Side-chain requirements of a minibinder against a Clp R domain-containing protein

The target, a Clp R domain-containing protein from Thermomonosporaceae, had the sequence: MTMFGRFSPAARSAVLRAADLAATAARPRIGTEFLLLALCEDAHVRPALHRQGVTRARVQAAITEALGAPRPYEEGELLAALGIDLAEVRRRARAVAPGPGRAWELRRSPLWPLRVAVTGPGRDLPFTGGGRKVLEVALWRGRRDGRVPAGPGDLLHGILADSHSNAARVLRHLGARPCALVAALEHPDAA

The starting binder had 63 residues: MEELEVALHNAMSRKGDFSDLFDDLLDRDPNLSPEIIEEFAAIMKELDEEIDRIQEAILRARR

In silico complex, binder last:
């Protein structure tokens, strides 16, 4: 059983959304900011996030503003100046090589445990080290506190446990306070 | 107990950093030899074992 089997269906859906969001943003890996973005649409934690001003739209904008867009001038600056989007060409090449299933799937990476990834059309999309840590902290919290499977609240706690992650930078950019988010999770309106 | 939770956080961060290092290496050299991959896997196993020991110590302290 993969580590994803230890997550609830809602948490697995959030992970799949994060992969899709990162891929749509042409990112090579799933960062913590995309896990946060995916959680903004999760029914279990969205109310707590929303009450603290952490909405999908604001998180999406903050990802661009606080973290910056991918830096095209490092790899494709010359090509971009010529109207060639190298990242888009690579994405299209991977996307048009359809593998089994056209959606993102939670299968064990061939390089597990060195790499934790979500399987998608034509490729695996690995997590960043920070993103992987969020997953592992969430599973630990579920195990420690007797919540099995781990849920979306555990994922959010995993994000909040790392003040140096991209998700933490996004939250600071929005003026959201981790302590207020923790309190909101512990006193949910939708219980 | 708080010291164990800090140790766990640090061990998980080291594992994440190691994972990023492996991904960076693989991006630079996608044809890594199986021998090198096995060496990285052995280090990852040691990191996982350290994390497991800390987690077990926390569970014992809470019970």

The target site comprised a helical surface bearing Lys133, Glu136, Val137, Trp140, Arg143 and Arg144, together with loop residues including Arg29, Leu111, Leu114 and Arg115. The binder met it with two helices. All structures and binding outcomes below were computed, and none was measured. Each variant was made from the baseline, the best design up to that point. Mutated residues belong to the binder, and the partners they contacted belong to the target.

In L26P+R62A+R63Y, the original Leu26 grazed Leu111 and Arg115, Arg62 lay against Arg144 and formed a salt bridge with Asp145, and Arg63 had no stable partner. The predicted consequence was much poorer binding, without a reliable pose. Proline may have disrupted the first helix, although its effect was not isolated.

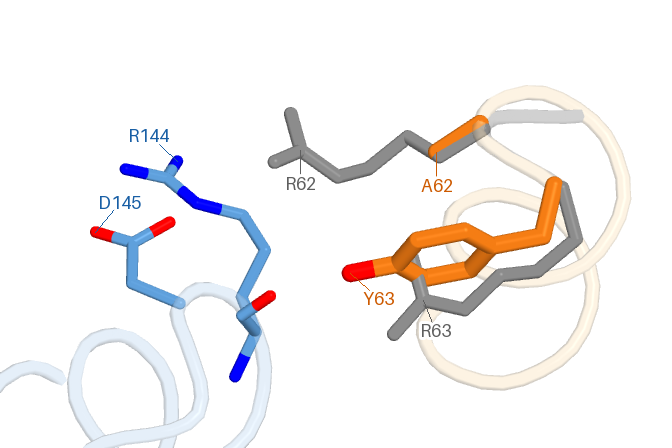
R62A and R63Y near target Arg144 and Asp145, overlaid on the earlier pose, with old side chains gray, new ones orange and target residues blue. Only one of the repeated predictions is pictured each time, with dashes for its possible hydrogen bonds; the text follows the consensus of the predictions, so the two can differ.

K15W replaced a first-helix lysine that packed and paired with Glu136, close to the like-charged Arg132. The mutant showed greatly diminished predicted binding and could not be placed confidently. Tryptophan cannot form the salt bridge and was probably too bulky as well.

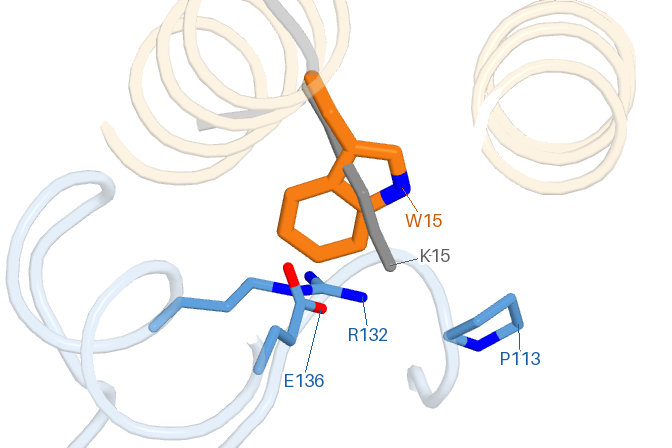
K15W overlaid on the earlier pose, with target Pro113, Arg132 and Glu136.

L8D+Q55N+R62K altered Arg62 and two residues that packed against Trp140, of which Gln55 also hydrogen-bonded to Arg143. The combination was predicted to be detrimental to binding. Asp8 traded packing for a hydrogen bond to Trp140, Asn55 no longer reached Arg143, and Lys62 lacked the Asp145 bridge. Binder Glu5 also lost its bridge to Arg144. Shorter side chains and a charge beside the indole may have suited this patch poorly.

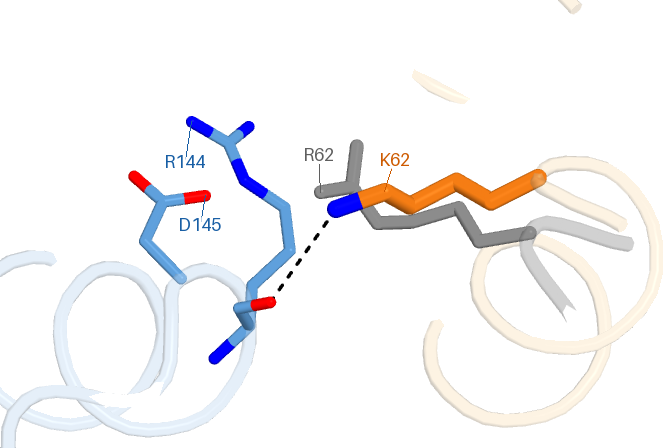
R62K with target Arg144 and Asp145.

K15R exchanged the lysine paired with Glu136 for another cation. The computed verdict was sharply reduced binding, with no dependable pose. Charge alone evidently did not suffice, and the larger guanidinium group may have been harder to accommodate beside target Arg132.

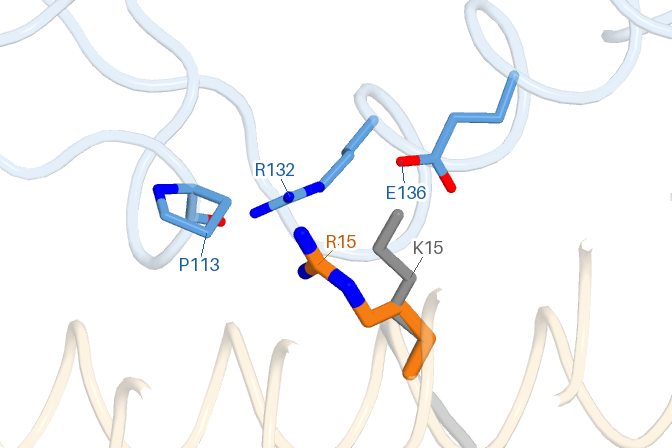
K15R overlaid on the earlier pose, with target Pro113, Arg132 and Glu136.

A41F enlarged a second-helix alanine that rested against Leu114. In the model it appeared to compromise binding severely, leaving the pose uncertain. There was probably too little room for a ring against this target loop.

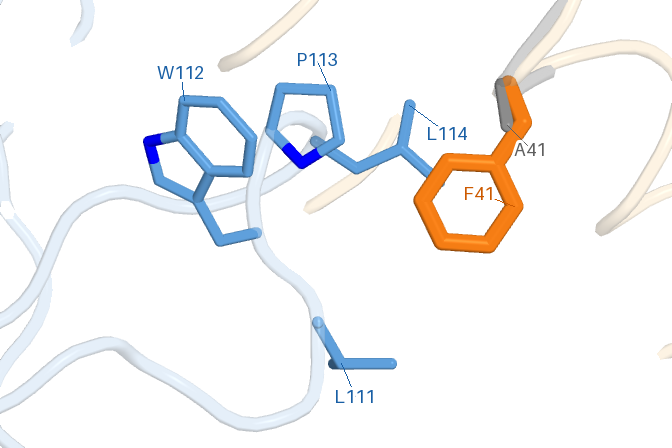
A41F overlaid on the earlier pose, with target Leu111, Trp112, Pro113 and Leu114.

L8G+A41V+M44S changed the leucine on Trp140 and two residues on Leu114. It lowered predicted affinity far below the baseline, and no reliable pose emerged. Nonpolar surface was removed at both ends of the interface, and glycine and valine favor helices less than the residues they replaced; any of these changes could have contributed.

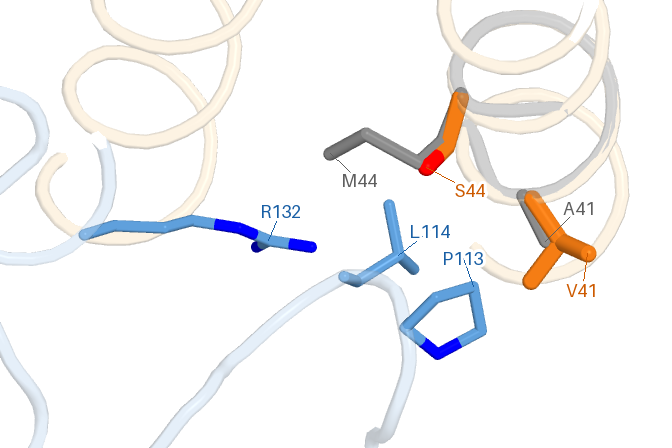
M44S and A41V overlaid on the earlier pose, with target Pro113, Leu114 and Arg132.

H9N replaced a first-helix histidine that packed against Lys133 and hydrogen-bonded to it. Predicted binding improved, and the variant became the baseline. Asn9 kept the hydrogen bond without the packing. A compact amide may suit the lysine better, but the contacts alone did not explain the gain.

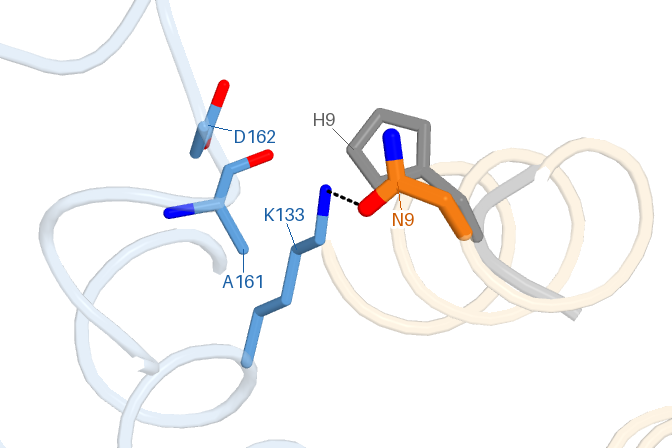
H9N with target Lys133, Ala161 and Asp162.

R62D reversed the charge of the second-helix residue lying against Arg144 and paired with Asp145. Modelled binding was essentially preserved, and the baseline was retained. Asp62 formed a bridge with Arg144 instead, against which binder Ile58 now packed. One ion pair had apparently substituted for another.

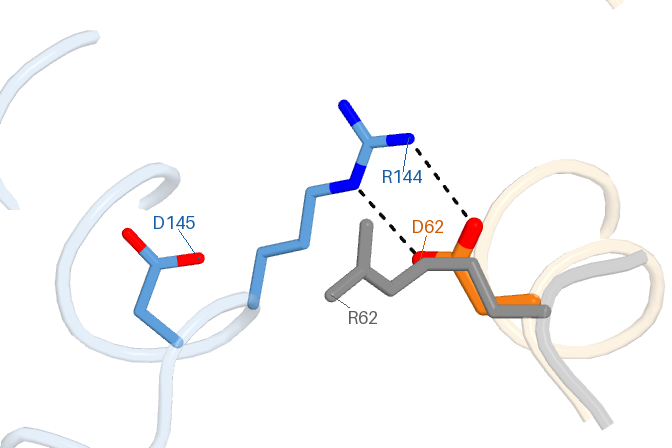
R62D with target Arg144 and Asp145.

K15R+A41V+I58S altered the partner of Glu136, an alanine now only brushing Leu114, and an isoleucine packed on Trp140. The set was predicted to be strongly detrimental to binding and yielded no trustworthy pose. K15R had done comparable harm alone, so little could be inferred about the other mutations.

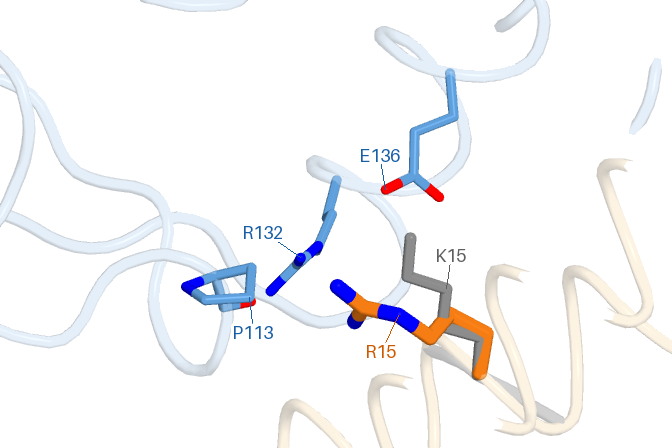
K15R overlaid on the earlier pose, with target Pro113, Arg132 and Glu136.

In M12F+D23E+I37T, the original Met12 packed against Lys133, Glu136 and Val137, Asp23 paired with Arg115, and Ile37 skimmed Leu114. The computed verdict was improved binding, and all three mutations were carried forward. Phe12 kept the methionine's contacts and also reached Trp140. The longer Glu23 retained the salt bridge while packing against Arg115 and Pro126, and Thr37 remained marginal. Fuller packing at positions 12 and 23 was a plausible cause, though neither was tested alone.

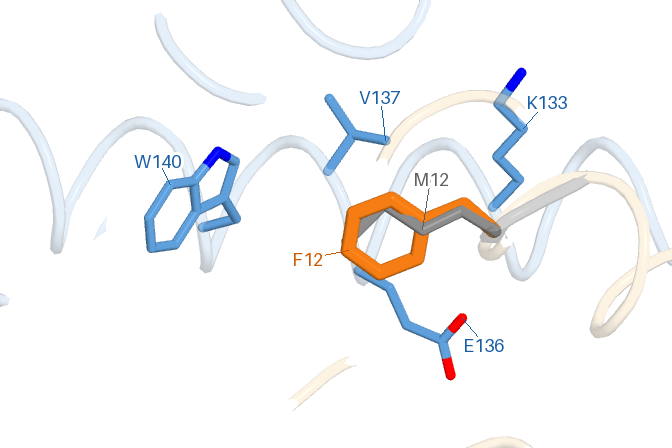
M12F with target Lys133, Glu136, Val137 and Trp140.

M1S+A7Q+L32P changed two loop residues and, at position 7, a first-helix residue, none in steady contact with the target. In the model it appeared to boost binding, and it became the baseline. The new residues likewise stayed off the target, but binder Glu5 gained a hydrogen bond to Trp140, and binder Ser19 one to Arg132. The effect was presumably indirect, perhaps through the binder's own conformation.

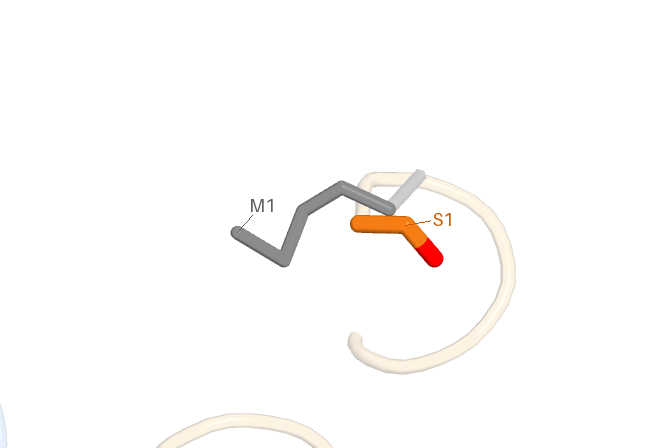
M1S, with no target residue close enough to be drawn.

N9H+F12M+Q55M reverted the asparagine bonded to Lys133 and the phenylalanine spanning Lys133 to Trp140, and replaced the glutamine bridging Trp140 and Arg143. It lowered predicted affinity markedly. His9 touched Val137 instead of Lys133, Met12 fell short of Trp140, and Met55 kept its packing but lost the Arg143 hydrogen bond. Binder Glu5 also released Trp140. These losses probably added up.

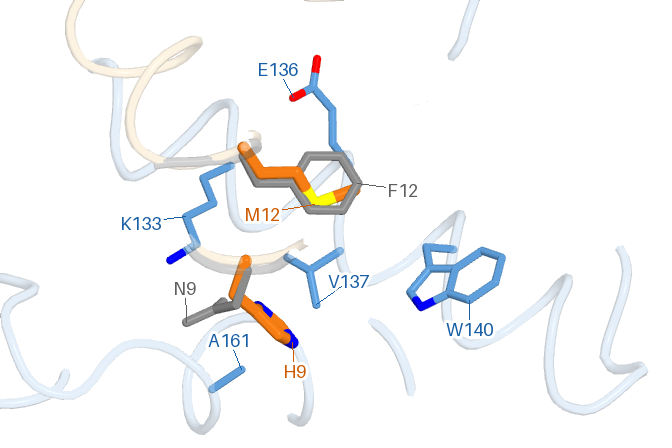
F12M and N9H with target Lys133, Glu136, Val137, Trp140 and Ala161.

L8Q+F22H+E23I replaced the leucine on Trp140, the phenylalanine on Leu111 and Leu114, and the glutamate that paired with Arg115 and lay against Arg29 and Pro126. Predicted binding worsened greatly, and the pose was unresolved. The likely reason was that nonpolar contacts became polar while an acid facing arginines became nonpolar.

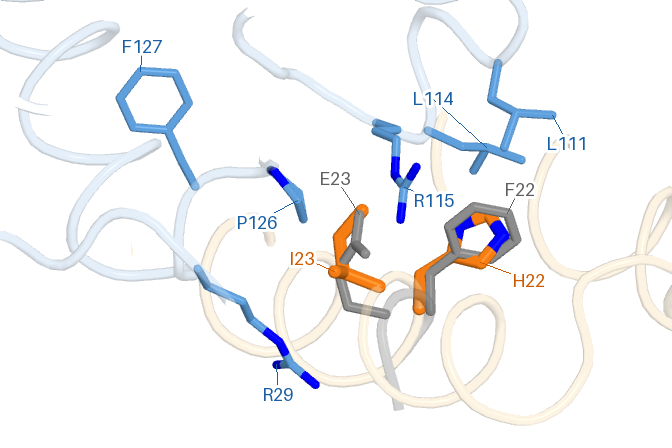
E23I and F22H overlaid on the earlier pose, with target Arg29, Leu111, Leu114, Arg115, Pro126 and Phe127.

L8M+N9D+F22M altered the residues contacting Trp140, Lys133 and the Leu111/Leu114 pair, respectively. The mutant showed diminished predicted binding. Met8 still packed on Trp140 and Asp9 formed a salt bridge with Lys133, but Met22 left Leu111 for Arg115. The pose shifted, separating binder Gln55 from Arg143 and binder Glu5 and Ile58 from Trp140. The new ion pair apparently did not offset this rearrangement.

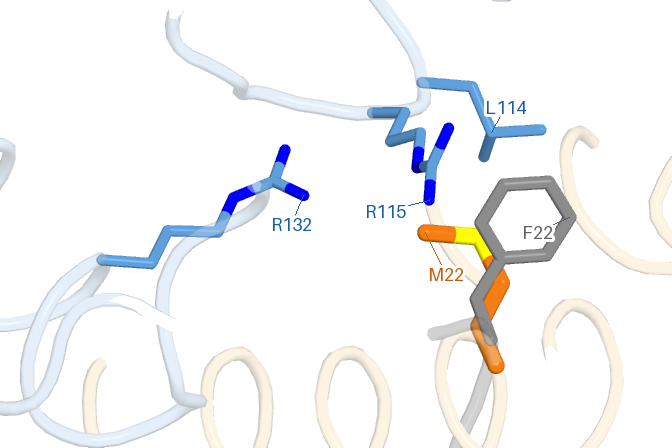
F22M with target Leu114, Arg115 and Arg132, the old binder overlaid on the new pose.

K15R+E23Q+I58Q changed the residues paired with Glu136 and Arg115 and the isoleucine on Trp140. It was predicted to be highly detrimental to binding. Arg15 kept the Glu136 bridge but pressed against Arg132, Gln23 offered Arg115 a hydrogen bond in place of an ion pair, and Gln58 packed on and hydrogen-bonded to Trp140. The pose moved, and the Glu5 and Gln55 hydrogen bonds to Trp140 and Arg143, respectively, were lost. Crowding of like charges would fit the earlier K15R results, although other changes accompanied it here.

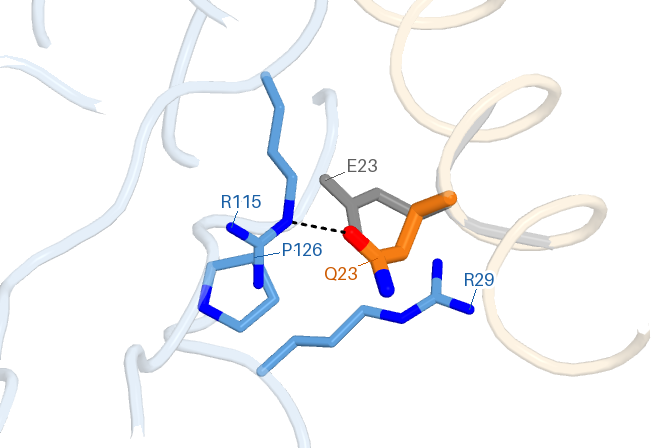
E23Q with target Arg29, Arg115 and Pro126.

R62K, now alone, shortened the cation lying against Arg144 and paired with Asp145. The computed verdict was roughly unchanged binding, and the baseline was kept. Lys62 lost the bridge but hydrogen-bonded to the Arg144 backbone. This tolerance suggested that L8D or Q55N accounted for the earlier decline of L8D+Q55N+R62K.

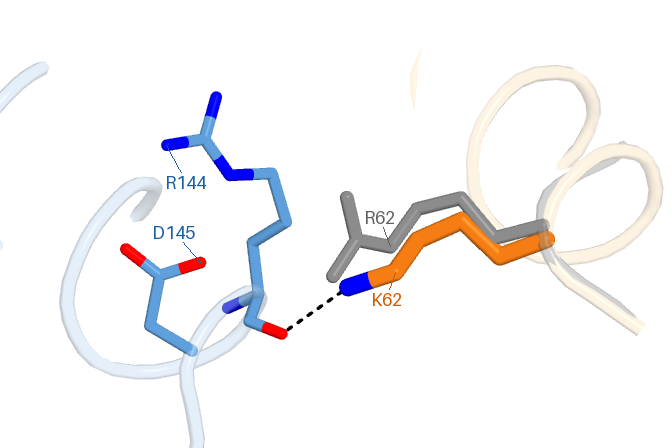
R62K with target Arg144 and Asp145.

The best design overall carried M1S+A7Q+H9N+M12F+D23E+L32P+I37T. It had a confidently modelled interface and was predicted to bind far better than the starting binder. Its sequence was: SEELEVQLNNAFSRKGDFSDLFEDLLDRDPNPSPEITEEFAAIMKELDEEIDRIQEAILRARR

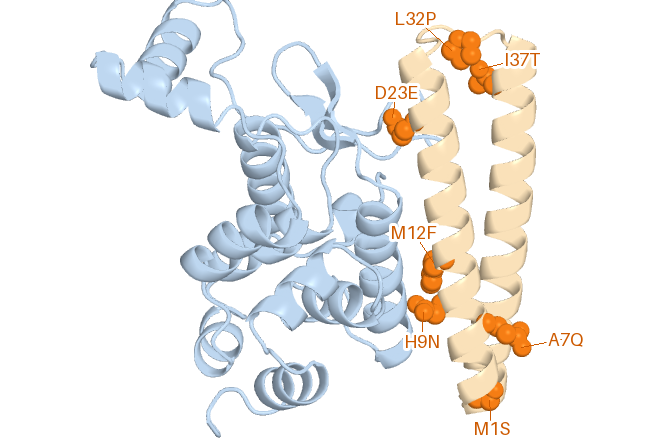
The final complex, with the target pale blue, the binder pale orange and side chains differing from the start as orange spheres.

Taken together, the predictions favored nonpolar cover at two target patches: binder Leu8, Phe12, Ile58 and Leu59 around Trp140, and binder Phe22, Phe40 and Met44 on Leu114, with a small residue at position 41. Polar support came from binder Lys15 on Glu136, Asn9 and Ser13 on Lys133, and Gln55 on Arg143. Binder acids met the target's arginines, with Glu23 on Arg115, Asp20, Asp24 and Asp27 on Arg29, Glu56 on Arg143 and Glu5 on Arg144. Several of these residues were never varied, and binder position 62 tolerated either charge. The predictions argued most directly against arginine or tryptophan at binder position 15 and phenylalanine at 41. On the weaker evidence of combined mutations, they also disfavored polar replacements for the nonpolar contacts, loss of the acid at 23 or the glutamine at 55, and proline within the first helix.